# Side-chain edits in an antibody Fv designed against PurS

The target was PurS, a subunit of phosphoribosylformylglycinamidine synthase from Synechocystis sp.

Target sequence: MADSPVRPSMSHSYHCRIYVTLRPSVLDPAGTAVQSGLQQLGYDGVSQVRIGKYIELTLEAPDEATASQQLDTMCDQLLANTVIENYCFEITALEGAVTP

Starting Fv: VH: EVQLVESGGGLVQPGGSLRLSCAASGFLFSYYAMNWVRQAPGKGLEWVGEINSKSNSYTTHYAESVKGRFTISRDDSKNSLYLQMNSLKTEDTAVYYCARAPWVYKFSPFPPGSFDPWGQGTTVTVSS VL: DIVMTQTPLSLSVTPGQPASISCKSSQSLKGEFWFTYLNWVLQKPGQSPQRLIYEASIRASGVPDRFSGSGSGTDFTLKISRVEAEDVGVYYCMQGTYGATFGQGTKLEIK

Here is the predicted structure of the unmutated complex.
């Protein structure tokens, strides 16, 4: 039975901001539908509506390199459909999360 | 910890050449676009150029003041960024900083351009 | 090319008093996903530059909350609510849309 304190580990919290967009050559039916709706409301000057995803999350990892690798893998496995979408992200250490 | 350390600065005559290096540590270097920024004595900051990550085909862009004379390259296996400076002019006298663009991305025109971290700089003096 | 214009170029402030720096860009810095490609960079005496504010208003890690950034489009402001001696240095605004362009810098001194 492990009732003793857990040995301290160098685990840090990272705020992650991820953007996912359709590649320029990919048709965007949701964007087209929004464009049509705006034009029906009288905004005839609207064109080229494109819709993407913005995702925020907190990730626990021992260092920035590990956090970046994990987030890249998460994007590839789930957060983006890499056949038709591109992504980018930024990782920021949270206040107090980078103590030795 | 995320660090950038420049080296290779020195005294060189006009028309000469010099190669600067920037050693990176603490992050997956190949994921990030890298930049050079310089500062002439008593003057403000001036962007020199960038080289993109491997996923963006290592494309490069340069300020007009250095285009054709400076070449940025990187060696991801050595976690190193380079600036080859040819046909140096006295106006190139400056402290040269390397800086990381902190976004990981595969679509070049969209991420916001900020720099974090910056290196400590290396001094280049072009003088007769 | 995008021109970044800072005012003032020099600022002398009594400790404890507020300071404000203006930055104007020749073109809108608003990007595709609500990004505002405006950054503030601080260079303390004898030190390399450091990121202070990014995306117009987000403080970099470790930056005290007496620093705040605001603005949109072409007009941006950096405010220091109470200037401290450690705040001396040169403040640059920087656009990051295509390459980078810096303002001329604002030198902050203690009066």
């Amino acid at each position: 039975m492990a009732d003793s304190p857990v040995r301290p580990s160098m685990s840090h919290s990272y705020h992650c901001r991820i953007y996912v967009t359709l590649r320029p050559s990919v048709l965007d039916p949701a964007g087209t539908a929004v464009q049509s709706g705006l034009q029906q409301l009288g905004y005839d000057g609207v064109s080229q509506v494109r819709i993407g995803k913005y995702i925020e999350l907190t990730l626990e990892a021992p260092d920035e390199a590990t956090a970046s690798q994990q987030l890249d893998t998460m994007c590839d496995q789930l957060l983006a459909n890499t056949v038709i979408e591109n992504y980018c992200f930024e990782i920021t250490a949270l206040e107090g999360a980078v103590t030795p | 910890e995320v660090q950038l350390v420049e080296s290779g600065g020195g005294l060189v005559q006009p028309g000469g050449s010099l190669r600067l290096s920037c050693a990176a540590s603490g992050f997956l270097f190949s994921y990030y676009a890298m930049n050079w920024v310089r500062q002439a004595p008593g003057k403000g900051l001036e962007w020199v150029g960038e080289i993109n990550s491997k996923s963006n085909s290592y494309t490069t862009h340069y300020a007009e003041s250095v285009k054709g004379r400076f070449t940025i390259s990187r060696d991801d296996s050595k976690n190193s960024l380079y600036l080859q400076m040819n046909s140096l002019k006295t106006e190139d006298t400056a402290v040269y900083y390397c800086a990381r663009a902190p976004w990981v991305y595969k679509f070049s025109p969209f991420p916001p351009g900020s720099f974090d971290p910056w290196g400590q700089g290396t001094t280049v003096t072009v003088s007769s | 090319d995008i021109v970044m214009t800072q005012t003032p170029l020099s600022l002398s402030v009594t400790p404890g008093q507020p300071a404000s720096i203006s930055c104007k860009s020749s073109q809108s810095l608003k990007g595709e996903f609500w990004f505002t490609y405006l950054n503030w960079v601080l260079q303390k005496p004898g030190q390399s530059p450091q990121r202070l504010i990014y995306e117009a208003s987000i403080r970099a890690s470790g930056v005290p909350d007496r620093f705040s950034g605001s603005g949109s489009g072409t007009d941006f402001t950096l405010k220091i609510s109470r200037v401290e001696a450690e705040d001396v240095g040169v403040y640059y605004c920087m656009q990051g849309t295509y390459g980078a362009t810096f303002g001329q810098g604002t030198k902050l001194e203690i009066k």

The site on the target combined strand residues, including Arg17, Tyr19 and the run from Asn86 to Glu90, with a helical patch of Glu64, Ala65, Ser68, Gln69 and Asp72. Loops added residues such as Arg23 and Arg50 to Gly52. Residues are numbered sequentially along each chain, without an antibody numbering scheme.

Every structure and binding outcome described here was computed, and none was measured. Each mutant was compared with the baseline, meaning the best design up to that point. The first baseline was the starting Fv, which could not be placed on the target with confidence.

## 1. Heavy-chain K106S

The K106S mutant was predicted to bind the target worse than the baseline. Serine replaced a long, positively charged side chain in CDR-H3, the third heavy-chain binding loop, with a short neutral one. Neither design had a reliable pose, so no particular contact could be blamed. Lys106 stayed.

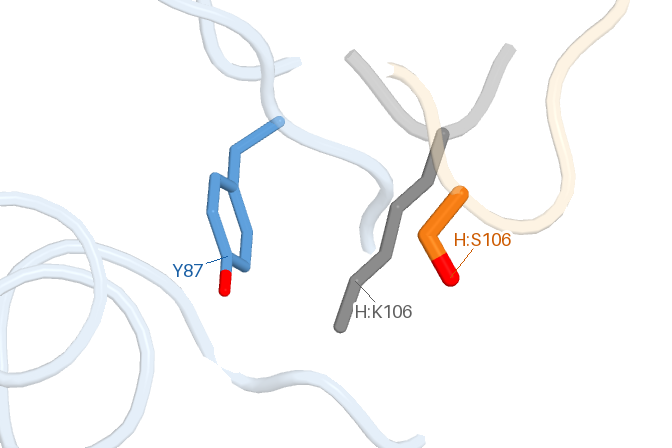
Heavy-chain K106S beside target Tyr87, with the old side chain in gray, the new one in orange and the target residue in blue. In every panel, a dashed line is a polar contact in that particular model; the text counts only contacts that most of the models share.

## 2. Heavy-chain Y105Q

As a result of Y105Q, predicted affinity decreased. Glutamine could still form hydrogen bonds at this CDR-H3 position but lacked tyrosine's broad ring. Lost packing surface was a possible cause, although both poses were too uncertain to show it. Tyr105 was retained.

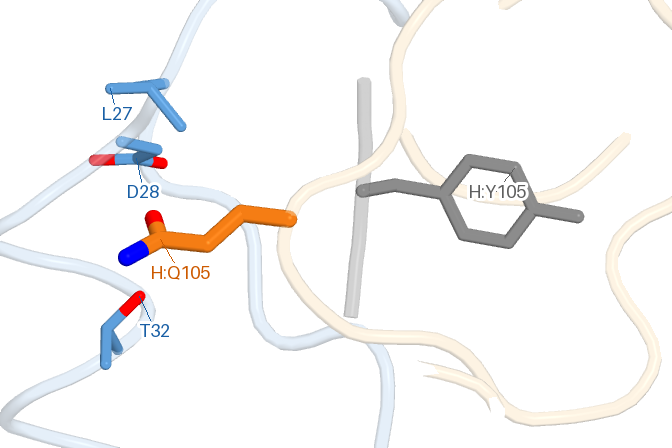
Heavy-chain Y105Q with target Leu27, Asp28 and Thr32, the old binder overlaid on the new pose.

## 3. Heavy-chain K106V

The modelled interaction between the target and the K106V mutant was essentially unaffected, and the baseline stood. Valine, like serine, removed the charge, so charge alone could not explain the earlier decline. Its extra hydrocarbon may have stood in for part of lysine's stem, but there was no dependable pose to confirm this.

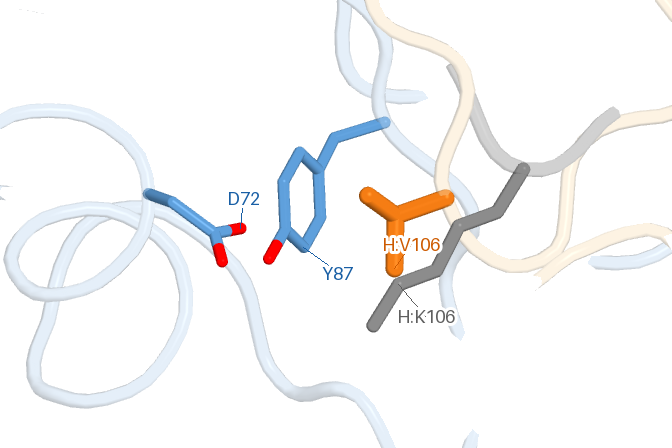
Heavy-chain K106V with target Asp72 and Tyr87.

## 4. Heavy-chain Y32Q

With Y32Q, the complex was predicted to be about as stable as before. The same exchange that had been costly at heavy-chain position 105 made little difference in CDR-H1. The placement of the Fv remained uncertain, leaving the reason open, and Tyr32 was kept.

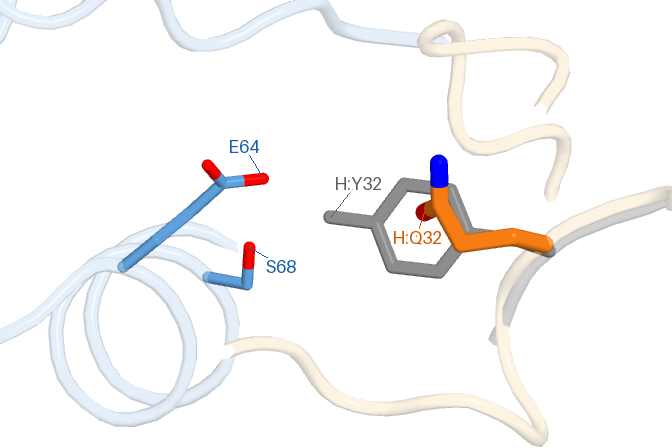
Heavy-chain Y32Q with target Glu64 and Ser68.

## 5. Light-chain F33S+F35W

The F33S+F35W mutant was expected to bind about as well as the baseline and was not adopted. CDR-L1 lost one aromatic side chain while another grew larger. Without a settled pose or separate mutants on this background, two neutral edits could not be distinguished from two that cancelled.

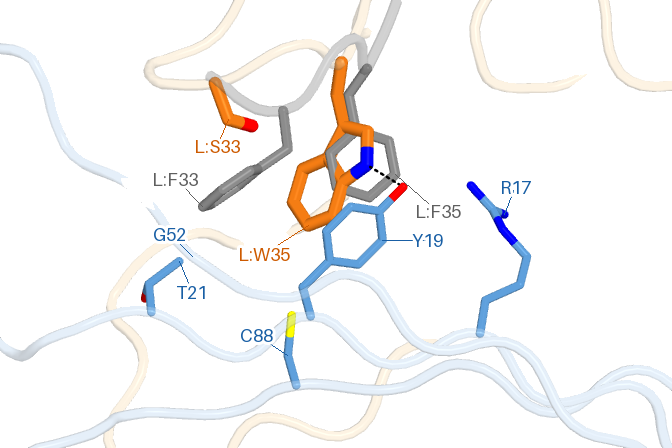
Light-chain F33S+F35W with target Arg17, Tyr19, Thr21, Gly52 and Cys88.

## 6. Heavy-chain L28T+Y105W

Following L28T+Y105W, computed affinity fell. CDR-H1 received a smaller, more polar residue, and CDR-H3 a bulkier ring. Both mutants that replaced Tyr105 had now fared worse, which suggested a preference for tyrosine, although Thr28 could have been responsible here. No reliable contacts were available, and both edits were dropped.

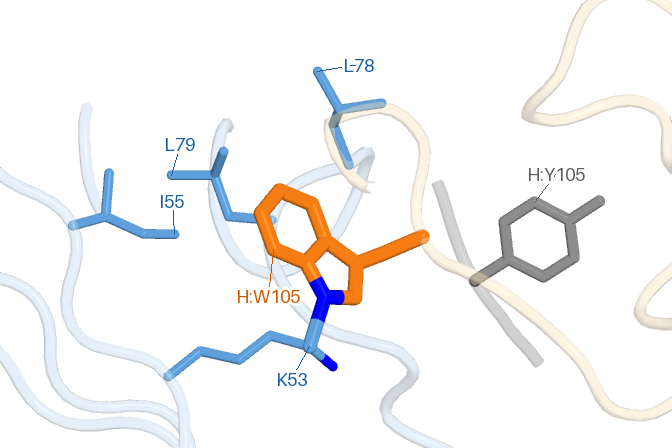
Heavy-chain Y105W with target Lys53, Ile55, Leu78 and Leu79, the old binder overlaid on the new pose.

## 7. Heavy-chain W103R + light-chain F35I

The predicted interaction with the target suffered in the W103R+F35I mutant. A charged arginine replaced tryptophan in CDR-H3, while a branched aliphatic residue replaced phenylalanine in CDR-L1. The pose was still unresolved, and the loss could not be assigned to either edit. The pair was discarded.

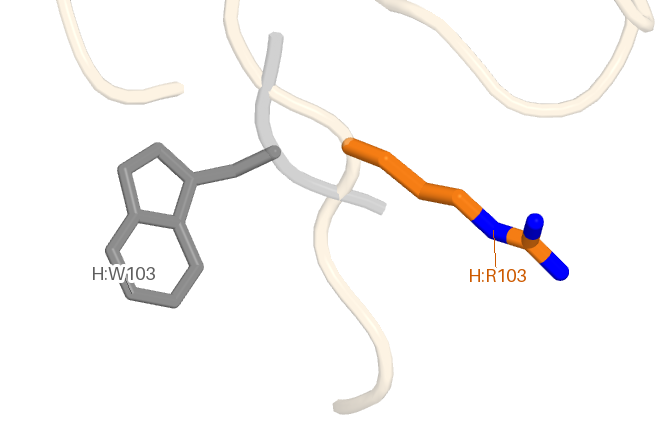
Heavy-chain W103R, the old binder overlaid on the new pose, with no target residue near enough to draw.

## 8. Heavy-chain G26Y + light-chain Y54E

Owing to G26Y+Y54E, the modelled complex weakened. One edit removed a flexible glycine from CDR-H1, and the other put a negative charge in place of a light-chain framework ring. Either might have been costly, but neither design was placed well enough to tell. The baseline was unchanged.

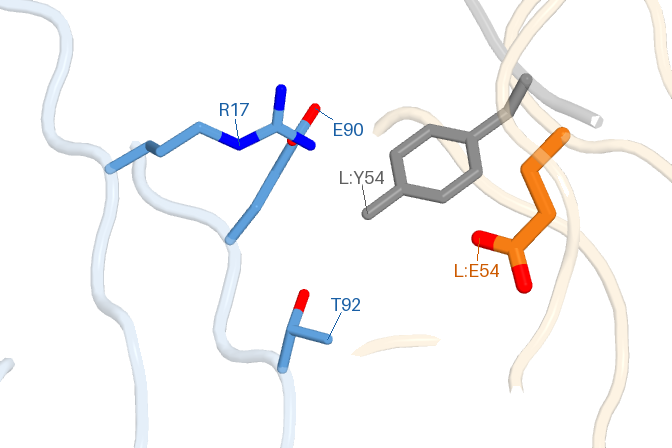
Light-chain Y54E with target Arg17, Glu90 and Thr92.

## 9. Heavy-chain V104M + light-chain F35I

The V104M+F35I mutant was predicted to bind slightly better, and it took up a pose clear enough to interpret. In CDR-H3, Met104 lay against target Asp72 and Phe89, and its backbone formed a hydrogen bond with that of Phe89. In CDR-L1, Ile35 rested on target Tyr19.

Methionine is longer and more flexible than valine, which may have let it reach both the helix and the strand. This comparison could not divide the credit between the edits, however. Both passed into the new baseline.

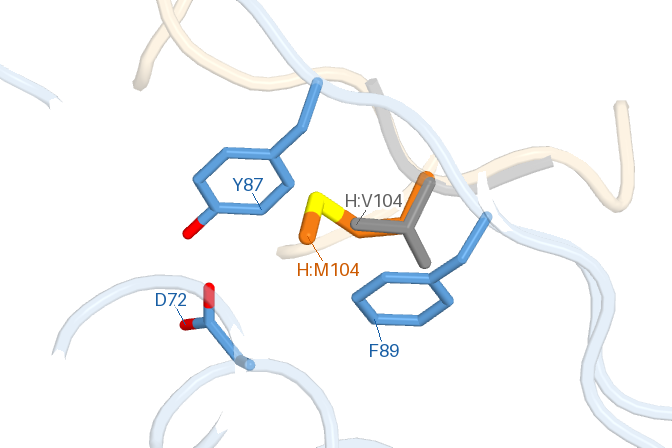
Heavy-chain V104M with target Asp72, Tyr87 and Phe89.

## 10. Heavy-chain W103M

As a result of W103M, predicted affinity increased. Trp103 in CDR-H3 had contacted target Arg17, Tyr19, Cys88, Phe89 and Glu90, whereas methionine kept only the stretch from Cys88 to Glu90. Elsewhere, light-chain Glu55 gained a hydrogen bond to target Tyr19, and heavy-chain Phe107 lost its packing against target Arg23.

The slimmer side chain may have preserved the useful strand contacts while giving the light chain room to settle. A residue that touched less of the target could thus serve the whole interface better. W103M was carried forward.

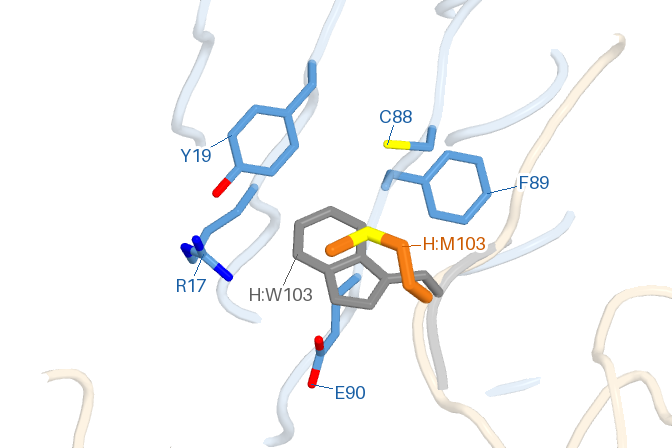
Heavy-chain W103M with target Arg17, Tyr19, Cys88, Phe89 and Glu90.

## 11. Heavy-chain L28Q

The computed interaction between the target and the L28Q mutant was little affected. Glutamine met target Ala65 and Gln69 as leucine had, suggesting that this CDR-H1 contact with the helix did not require a hydrophobic residue. Heavy-chain Phe107 gained packing against target Arg23, Thr82 and Asn86. In exchange, heavy-chain Val2 left target Glu64, and heavy-chain Tyr32 lost its hydrogen bond to target Ser68. Leu28 stayed.

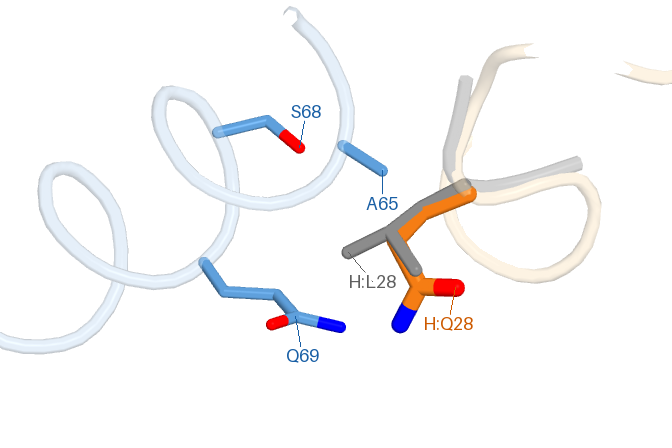
Heavy-chain L28Q with target Ala65, Ser68 and Gln69.

## 12. Light-chain F33I

Owing to F33I, the predicted complex weakened sharply and no longer had a reliable pose. Phe33 in CDR-L1 had spanned target Tyr19 and Thr21 on one strand and Asn86, Tyr87 and Cys88 on another. A flat ring is well suited to lying across neighbouring strands, and the smaller, branched isoleucine probably could not cover that surface despite being hydrophobic. Phe33 was retained.

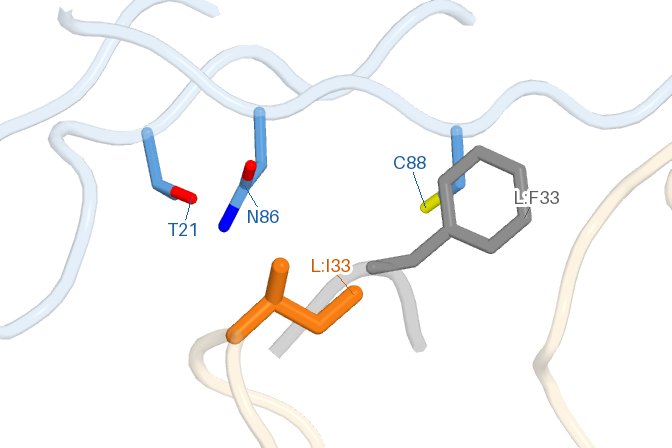
Light-chain F33I with target Thr21, Asn86 and Cys88, the old binder overlaid on the new pose.

## 13. Heavy-chain M104K

The M104K mutant was predicted to bind far worse. Lysine might have seemed a natural partner for target Asp72, but Met104 had also packed against target Phe89, beside the backbone hydrogen bond. Burying a charge there plausibly cost more than a salt bridge could repay. The mutant could not be placed confidently and was set aside.

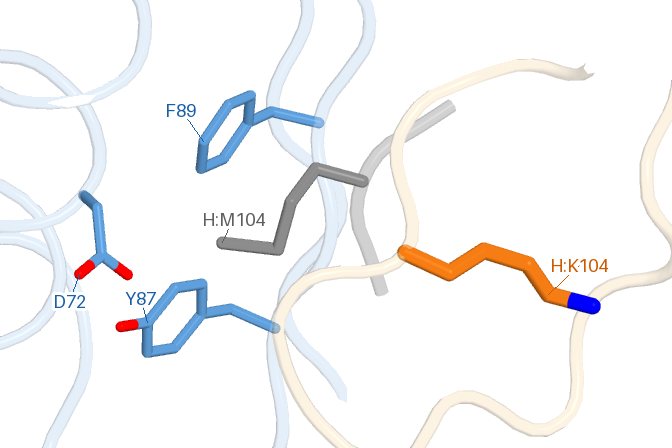
Heavy-chain M104K with target Asp72, Tyr87 and Phe89.

## 14. Heavy-chain M104V

With M104V, which restored the starting residue, computed affinity dropped steeply and the pose became uncertain. Valine was presumably too short to reproduce methionine's contacts with target Asp72 and Phe89.

Because light-chain Ile35 remained, this reversal isolated the value of Met104 in the current baseline. Lysine had offered length and valine hydrophobicity, but the position appeared to need both. Methionine was kept.

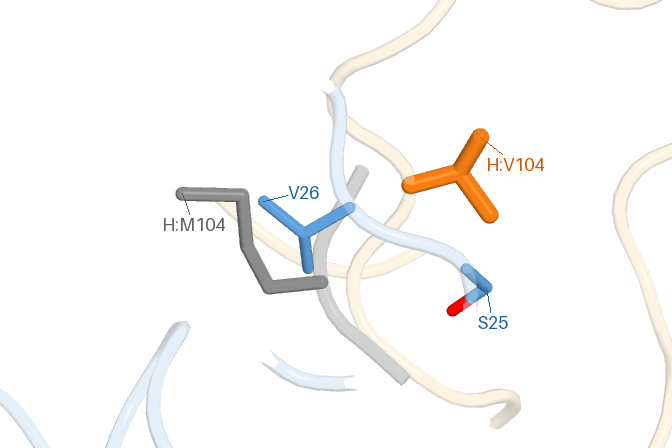
Heavy-chain M104V with target Ser25 and Val26, the old binder overlaid on the new pose.

## 15. Light-chain I35W

The modelled interaction between the target and the I35W mutant suffered badly. Ile35 had sat against target Tyr19, and with tryptophan no dependable pose remained. The large ring may have crowded this part of CDR-L1. Tryptophan had appeared harmless in mutant 5, but there it accompanied Ser33 in a design with no defined fit to disturb. Ile35 stayed.

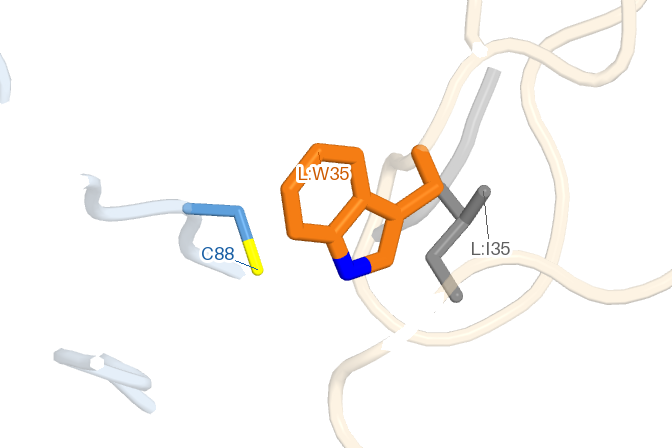
Light-chain I35W with target Cys88, the old binder overlaid on the new pose.

## 16. Light-chain E55K

After E55K, the complex was predicted to hold about as before. Glu55 in CDR-L2 had formed a salt bridge with target Arg17 while lying near the like charge of target Glu90. Lysine reversed the arrangement, pairing with Glu90 and lying near Arg17, and it kept the hydrogen bond to target Tyr19.

Either charge therefore met both attraction and repulsion, which probably explained the tie. Heavy-chain Phe107 also gained packing against target Arg23, Thr82 and Tyr87, with no net benefit. Glu55 was retained.

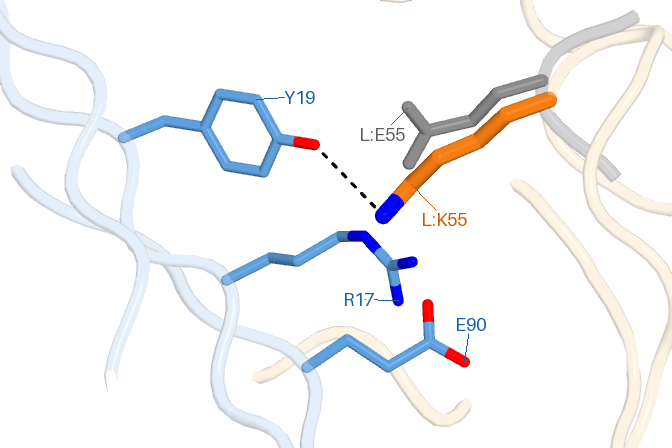
Light-chain E55K with target Arg17, Tyr19 and Glu90.

## 17. Light-chain I58W

The I58W mutant was expected to bind about as well as the baseline. Ile58 in CDR-L2 had only grazed target Arg17, whereas tryptophan packed against both His15 and Arg17. Heavy-chain Phe107 also picked up target Arg23 and Thr82, and light-chain Phe33 reached target Val20. These added contacts did not explain the unchanged result, and the edit was not kept.

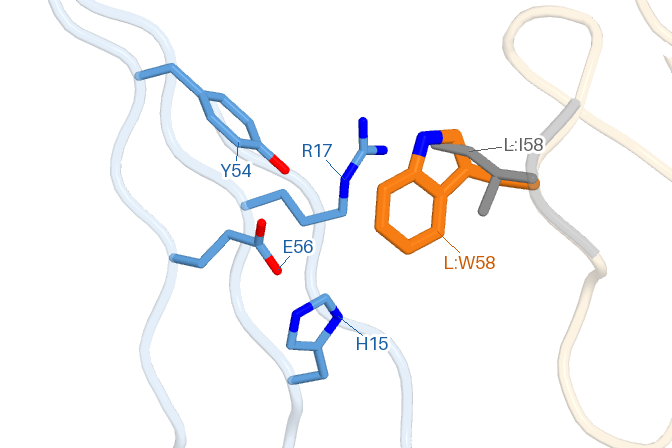
Light-chain I58W with target residues His15, Arg17, Tyr54 and Glu56.

## 18. Heavy-chain F107H

As a result of F107H, predicted affinity rose. Phe107 in CDR-H3 had merely brushed target Arg23, and histidine made similarly faint contact with Arg23 and Asn86. Light-chain Glu32 gained a hydrogen bond to target Asn86, while heavy-chain Val2 and Leu28 lost their packing against target Glu64 and Gln69, respectively.

Histidine's own contacts did not account for the gain. A smaller, more polar ring may have suited these polar surroundings or helped CDR-L1 approach the target. F107H joined the baseline.

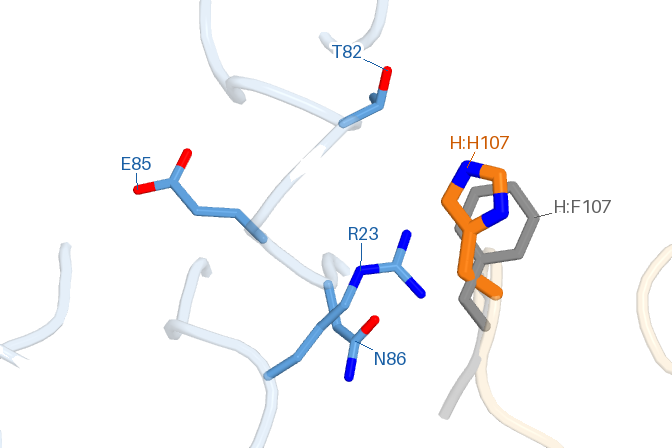
Heavy-chain F107H with target Arg23, Thr82, Glu85 and Asn86.

## The resulting design

The best design overall was mutant 18, which carried heavy-chain W103M+V104M+F107H and light-chain F35I. It was predicted to bind far better than the starting Fv, and its interface was modelled with moderate confidence.

Final Fv: VH: EVQLVESGGGLVQPGGSLRLSCAASGFLFSYYAMNWVRQAPGKGLEWVGEINSKSNSYTTHYAESVKGRFTISRDDSKNSLYLQMNSLKTEDTAVYYCARAPMMYKHSPFPPGSFDPWGQGTTVTVSS VL: DIVMTQTPLSLSVTPGQPASISCKSSQSLKGEFWITYLNWVLQKPGQSPQRLIYEASIRASGVPDRFSGSGSGTDFTLKISRVEAEDVGVYYCMQGTYGATFGQGTKLEIK

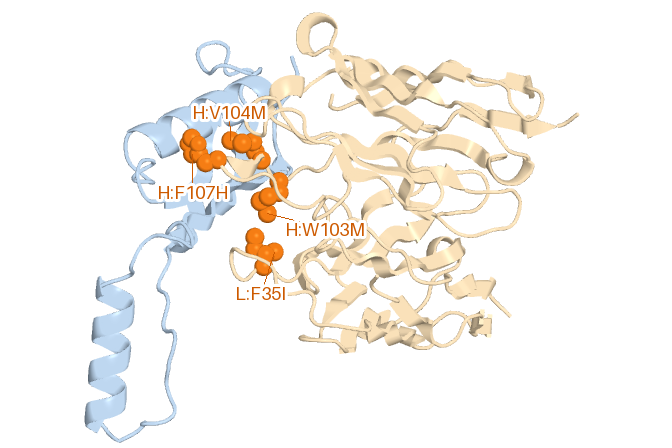
The whole final complex, with the target in pale blue, the binder in pale orange and the side chains that differ from the start as orange spheres.

## What PurS asked of a binder

The predictions favored a close fit along the target strand from Asn86 to Glu90 and against nearby Tyr19. Heavy-chain position 104 did best with a long, uncharged methionine reaching target Asp72 and Phe89, and position 103 did better with methionine than with tryptophan. On the light chain, position 33 favored a flat aromatic ring and position 35 a compact hydrophobic residue. At the margin, heavy-chain position 107 favored histidine over phenylalanine.

Polar contacts surrounded this core in the final model, although their individual worth was not established. Heavy-chain Arg100 and Lys106 formed salt bridges with target Glu64 and Asp72, respectively, and light-chain Arg51 paired with target Glu90. The backbone of heavy-chain Lys106 also bonded to that of target Tyr87, while heavy-chain Tyr31 and Tyr32 made hydrogen bonds to the helix.

The predictions argued most strongly against lysine or valine at heavy-chain position 104, isoleucine at light-chain position 33 and tryptophan at light-chain position 35. A polar residue at heavy-chain position 28, a reversed charge at light-chain position 55 and extra bulk at light-chain position 58 were tolerated but brought no predicted gain.